Side-chain changes in a helical minibinder for a bacterial ubiquitin-like domain

A binder for this site on a bacterial ubiquitin-like domain-containing protein had to cover nonpolar side chains while accommodating the arginines, polar amides and exposed backbone among them. The designs addressed this mixed surface of strands and loops with a 63-residue, two-helix minibinder. Every structure and binding effect reported here was computed, and none was measured.

Target sequence: MRNIEPLDITATDVTGQNVVNVNALDREMTVRELLESLVPRMRLPPMGNGGRPLTYQARLEREGRHLHSSEVVGEALQTSDRIMLQPTIEAGGC

Starting binder: SSLSKEEALEETAFLIGMFMGKAFNKYKRLVAEGKPKEAIREFIKDLKTIARIFKEEIEEIEQ

A model of the two together, with the target as the first chain:
Amino acid sequence: MRNIEPLDITATDVTGQNVVNVNALDREMTVRELLESLVPRMRLPPMGNGGRPLTYQARLEREGRHLHSSEVVGEALQTSDRIMLQPTIEAGGC
Amino acid sequence: SSLSKEEALEETAFLIGMFMGKAFNKYKRLVAEGKPKEAIREFIKDLKTIARIFKEEIEEIEQ
């Protein structure tokens, strides 16, 4: 019986100082769940200016795009993919 | 909740400063490891990455 190839990825922060390799990633988890596990593992800053909590997004290197938090990991990522975790800054309208 | 445009620009500046500090700490570490040429090349690369990321964020804020 053929098995699905293990989904192995690399996550980096903005300066590349924290690199985490995730092996056999659960294909059914969401990007949100993945990022929630990665932020503490990568020791990313939890707070921004004035103690405001930071929200992180992942940039997928292969496609040059940000991943939406609701995307399913097994559908969005391929083995050997690289993602960069970076802060999201959201401004309201008028 | 979301920030005003002015607050988002201030948050952007704060985060740029924070990441520049992280990049400089990496620079110092590489120099201490006896890798000064690598240290400066990596620092310049990091500054370019920081600028690119936050230029994109500013463009989104101003839309």

In the starting model, the binder's first helix placed Leu15 against target Leu54, Pro87 and Ile89, and Phe19 against target Val14 and Pro87. The second helix set Ile53 on target Val14, Met84 and Gln86, and the N-terminal loop paired with the target's backbone at Glu90 and Gly92. Each step mutated the reference, meaning the best design up to that point, and was compared with it.

The first step, L15E + F54Y, made the predicted hold on the target far looser. Binder Leu15 had rested on target Leu54, Pro87 and Ile89, and binder Phe54, in the second helix, had also touched Ile89. The variant could not be placed with confidence. Burying a carboxylate in a nonpolar patch is a plausible cause, although the effect of the added tyrosine hydroxyl could not be separated from it.

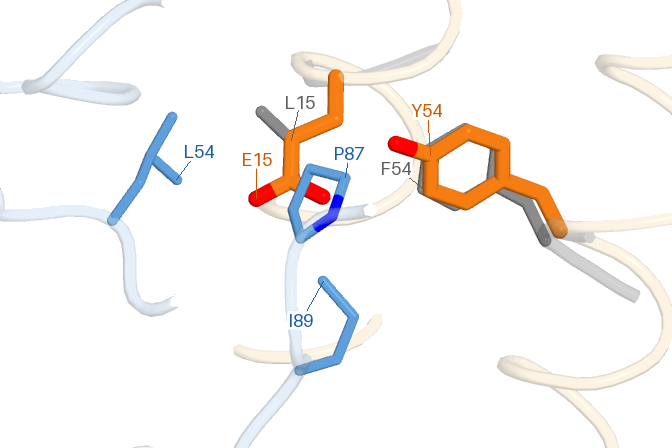
L15E + F54Y near target Leu54, Pro87 and Ile89, with old side chains in gray, new ones in orange and target residues in blue. Dashes in these pictures mark polar contacts in a single prediction; some don't hold up in repeat predictions, and the text doesn't count them.

L15W was predicted to impair binding severely, and it also gave no reliable bound structure. Tryptophan kept the position hydrophobic but replaced a compact, branched side chain with a broad, rigid ring system. The result suggested that the patch around target Leu54, Pro87 and Ile89 selected for shape as well as nonpolar character.

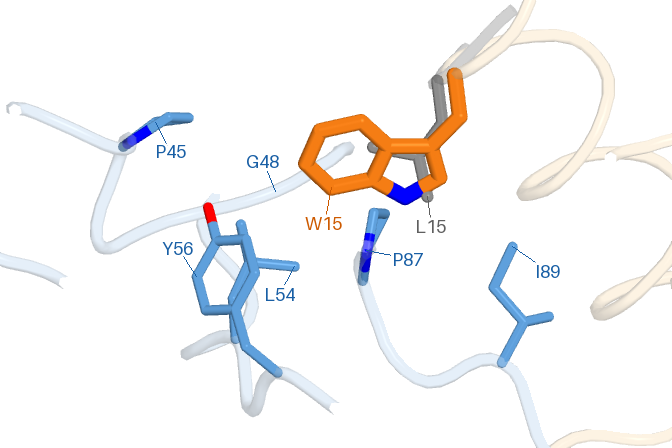
L15W with target Pro45, Gly48, Leu54, Tyr56, Pro87 and Ile89.

E10I rendered the binder less sticky toward the target in the calculation. Glu10, in the first helix, had only grazed target Asn49, yet the isoleucine variant had no dependable binding arrangement. So marginal a contact did not explain the loss.

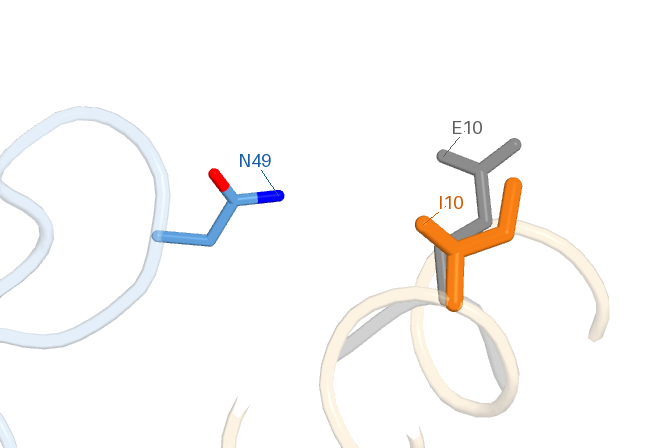
E10I beside target Asn49.

By the model's reckoning, S4Y + L15F gave a much weaker binder than the reference. Ser4, in the binder's N-terminal loop, had made only fleeting contact with target Ala91, and the variant's position on the target was uncertain. Tyr4 may have contributed, but the earlier results at binder position 15 pointed toward a poor fit for phenylalanine in the space that leucine had filled.

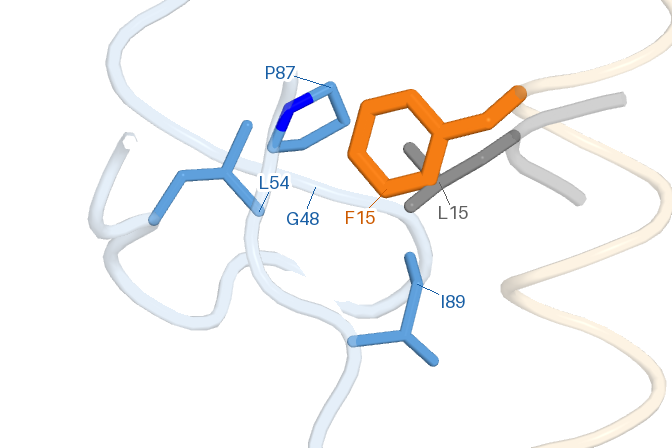
L15F among target Gly48, Leu54, Pro87 and Ile89.

A8G + F14Y was computed to stabilize the complex and became the reference. Both positions lay in the first helix. Tyr14 covered target Gly48 and Asn49 as phenylalanine had, while Gly8 gave up alanine's packing on target Ala91 and only skimmed Ile89 and Ala91. Binder Leu3, Lys5 and Glu11 gained contacts with target Ala91, Gly92 and Ile89, respectively. Removing a methyl group may have let this stretch of the target settle closer, but neither mutation was tested alone.

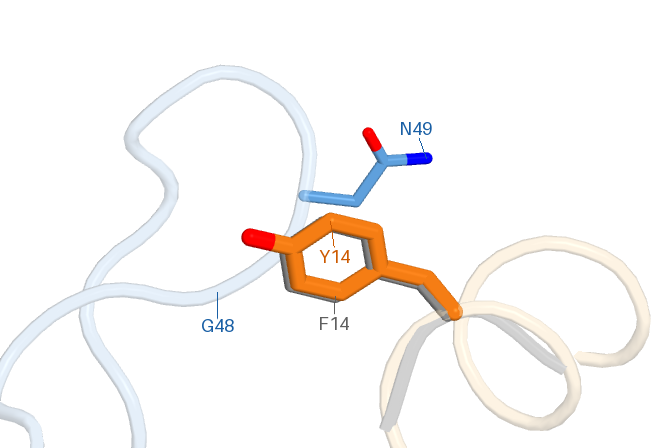
F14Y against target Gly48 and Asn49.

With K26F + D46H, the modelled hold was looser. In the first helix, Phe26 still touched target Gln17 but could not make lysine's hydrogen bond to the backbone of target Thr15. In the second, His46 formed a bond to that backbone and extended aspartate's contact with Thr15 to Gly16. Binder Phe19 gained contacts with target Thr15 and Pro45, while binder Glu57 lost its hydrogen bond to target Gln57. The new interactions apparently did not repay the losses, though neither mutation could be singled out.

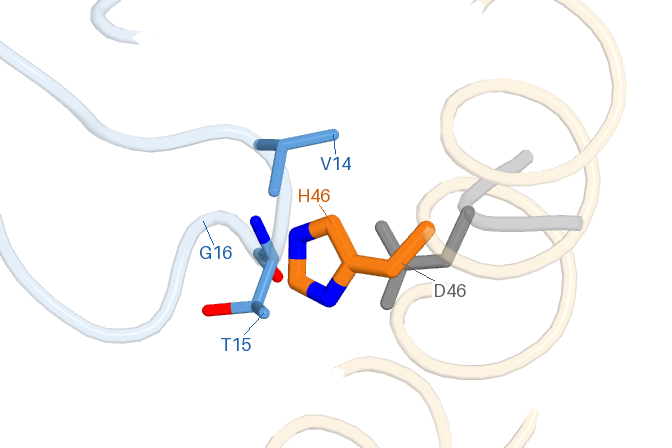
D46H next to target Val14, Thr15 and Gly16.

R52M improved predicted binding and was carried forward. The binder's Arg52, in the second helix, had lain against target Arg59, bringing like charges together. Methionine kept that contact with a long, neutral side chain, and the salt bridge from binder Glu56 to Arg59, seen in the starting model, reappeared. Relief of charge repulsion was the likeliest explanation.

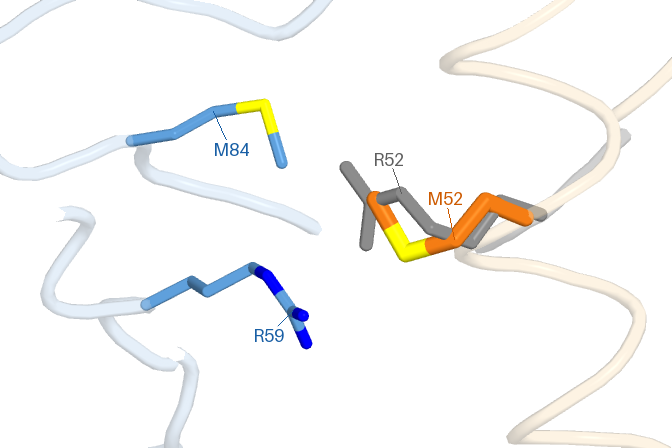
R52M with target Arg59 and Met84.

F19Y made the binder stickier in the model and joined the reference. Tyrosine lay on target Val14 and Pro87 just as phenylalanine had, while a backbone hydrogen bond linking binder Lys22 to target Gln17 disappeared. The position evidently accepted a hydroxyl on its ring, but the contacts did not account for the gain.

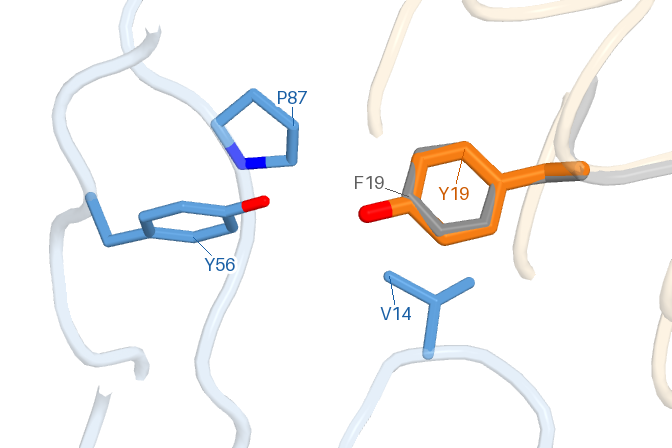
F19Y near target Val14, Tyr56 and Pro87.

The G8I variant was predicted to be a weaker binder than the reference. Isoleucine packed against target Ile89, which glycine had scarcely reached, but binder Leu3 lost both its contact with target Ala91 and its backbone hydrogen bond to Gly92. The bulky side chain probably wedged the target's terminal segment away from the binder's loop, so that a local gain came at a greater cost nearby.

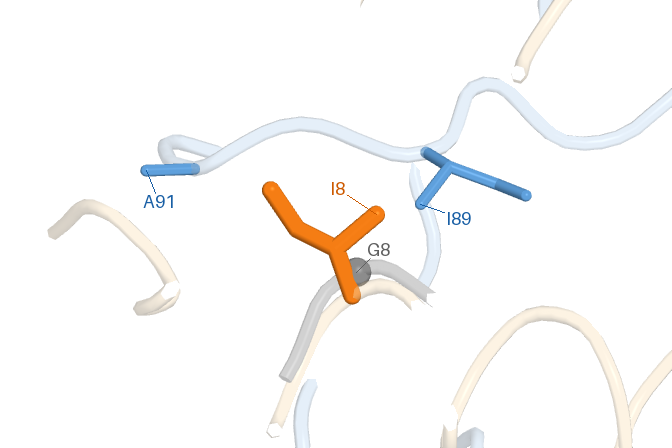
G8I beside target Ile89 and Ala91.

T12A was stabilizing in the calculation and was retained. Thr12, in the first helix, had pressed on target Ile89, whereas alanine hardly met it. Ile89 gained a contact with binder Ile61 and lost its packing against binder Glu57. The smaller side chain may have allowed Ile89 to take a more hydrophobic partner, and alanine's preference for helices may also have helped.

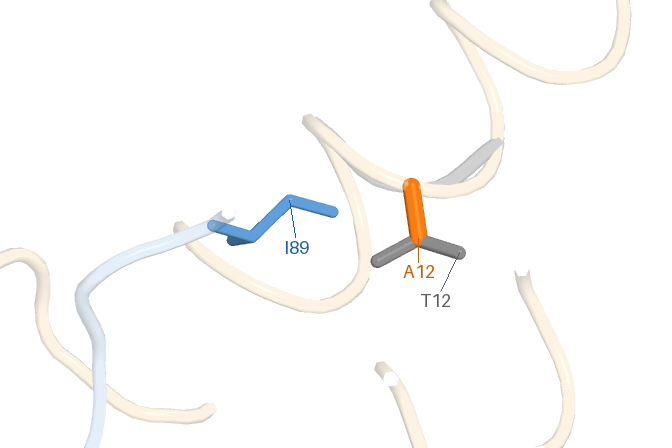
T12A next to target Ile89.

L3F + I53V loosened the predicted hold. Phe3 preserved the binder loop's contacts with target Arg52 and Ala91 and its backbone bonds to Glu90 and Gly92, and additionally reached Ile89. Val53, in the second helix, stayed on target Met84 and Gln86 but no longer reached Val14. New contacts from binder Tyr19 to target Thr15 and from binder Thr49 to target Val14 did not compensate. The shortened side chain was a reasonable suspect, although the phenylalanine could not be excluded.

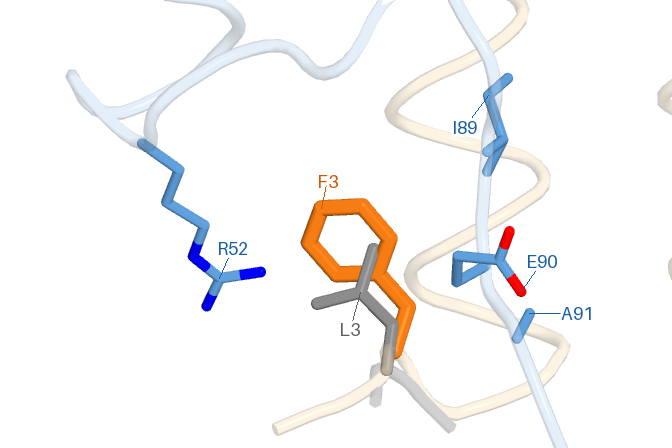
L3F with target Arg52, Ile89, Glu90 and Ala91.

E11Y was also expected to impair binding. Glu11, in the first helix, had made a hydrogen bond to the backbone of target Asn49 and a salt bridge with target Arg52, besides touching Asn49 and Ile89. Tyrosine spread over target Gly48, Asn49, Arg52, Leu54 and Ile89 but made neither polar interaction, and binder Met18 lost contact with target Pro45. Well-placed charge and hydrogen bonding appeared to be worth more here than broader coverage.

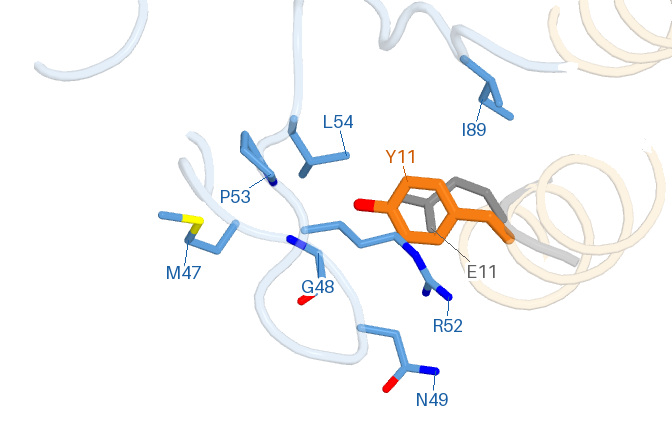
E11Y among target Met47, Gly48, Asn49, Arg52, Pro53, Leu54 and Ile89.

S2A left the modelled binder about as sticky as before, and the reference was kept. Ser2, near the binder's N-terminus, had brushed target Glu90, Ala91 and Gly92, while alanine brushed only Glu90. The serine hydroxyl seemed to contribute little.

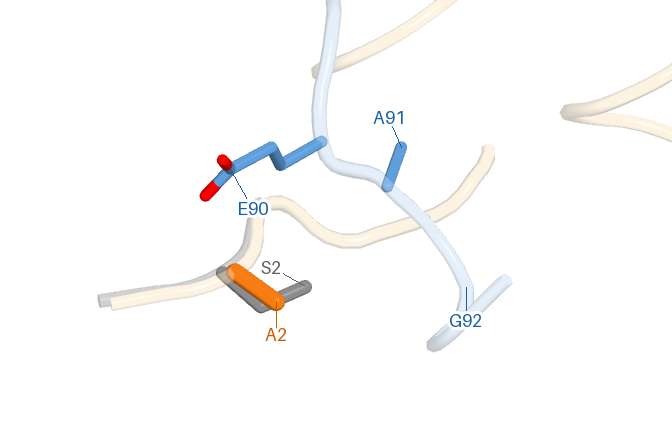
S2A near target Glu90, Ala91 and Gly92.

By the model's estimate, the E62L variant bound about as well as the reference, which it did not replace. Neither side chain made lasting contact with the target from this position at the end of the second helix. Binder Phe54 lost its contact with target Ile89, with no evident net cost.

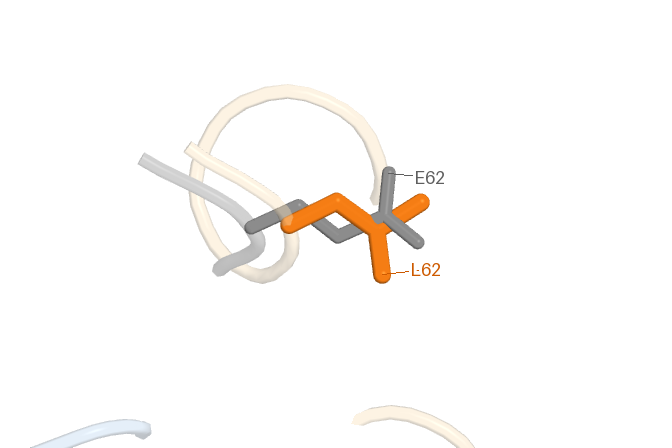
E62L, with no target residue close enough to be drawn.

A23T was predicted to destabilize the complex. Ala23, in the first helix, had lightly touched target Thr15 and Gln17, and threonine only grazed Thr15. Binder Phe54 again lost contact with target Ile89, but the same loss had been tolerated with E62L, so the contacts offered no clear explanation. A branched side chain may have suited the helix less well.

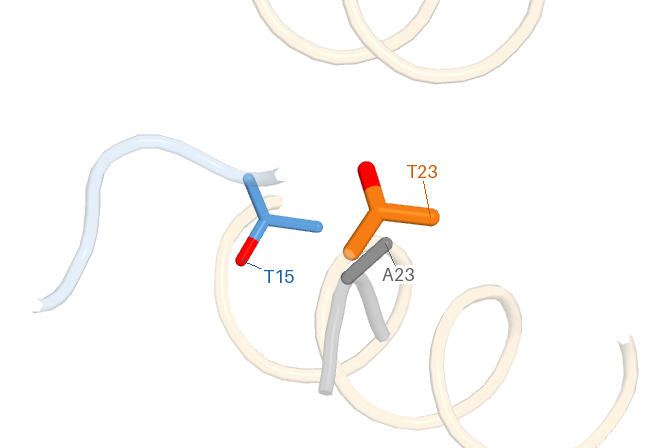
A23T beside target Thr15.

With S2Y, the computed hold was neither appreciably tighter nor looser, and the reference stood. Tyrosine turned serine's glancing approach into packing on target Glu90, Ala91 and Gly92, and formed hydrogen bonds to the backbone of target Ala91 and Cys94. Contacts between chain ends may have gained little because such segments tend to be mobile and costly to order.

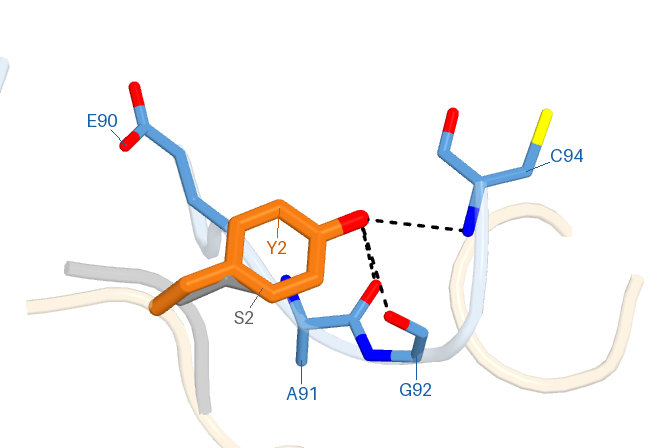
S2Y with target Glu90, Ala91, Gly92 and Cys94.

The best design overall was therefore A8G + T12A + F14Y + F19Y + R52M. It was predicted to bind far better than the starting design, and its interface was modelled with confidence.

Final binder: SSLSKEEGLEEAAYLIGMYMGKAFNKYKRLVAEGKPKEAIREFIKDLKTIAMIFKEEIEEIEQ

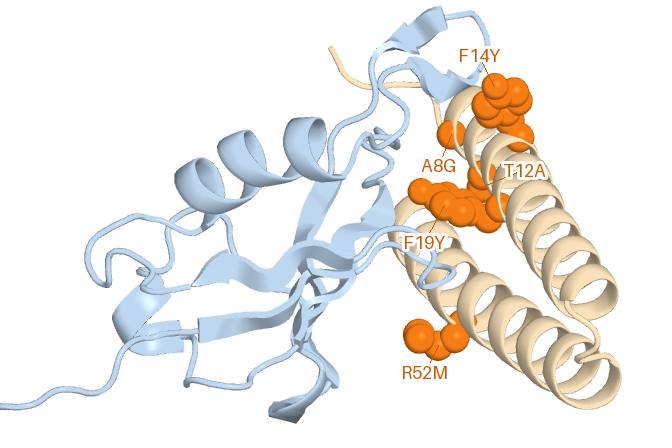
The final complex, with the target in pale blue, the binder in pale orange and the side chains that differ from the start as orange spheres.

The predictions favored a binder with leucine at position 15, fitted against target Leu54, Pro87 and Ile89. Every variant with a charged or aromatic residue there fared far worse. Around it, they favored tyrosine at binder position 19 over target Val14 and Pro87, and small residues at positions 8 and 12, which appeared to leave room for target Ile89 and the segment beyond it. The best model also had binder Tyr14 on target Gly48 and Asn49, Met18 on target Pro45, Ile53 reaching target Val14, Met84 and Gln86, and Phe54 and Ile61 on target Ile89, although their individual contributions were not isolated.

At the polar margins, the predictions favored glutamate at binder position 11, facing target Arg52 and the Asn49 backbone, and neutral methionine at position 52, which left target Arg59 to pair with binder Glu56. The backbone pairing of binder Leu3 with target Glu90 and Gly92 and the hydrogen bond from binder Lys26 to target Thr15 were also retained. The changes to avoid were positive charge beside target Arg59, bulk at binder position 8, the replacement of paired polar side chains with aromatic rings and, for less clear reasons, isoleucine at position 10 or threonine at position 23. The substitutions tried at binder positions 2 and 62 offered no clear predicted benefit.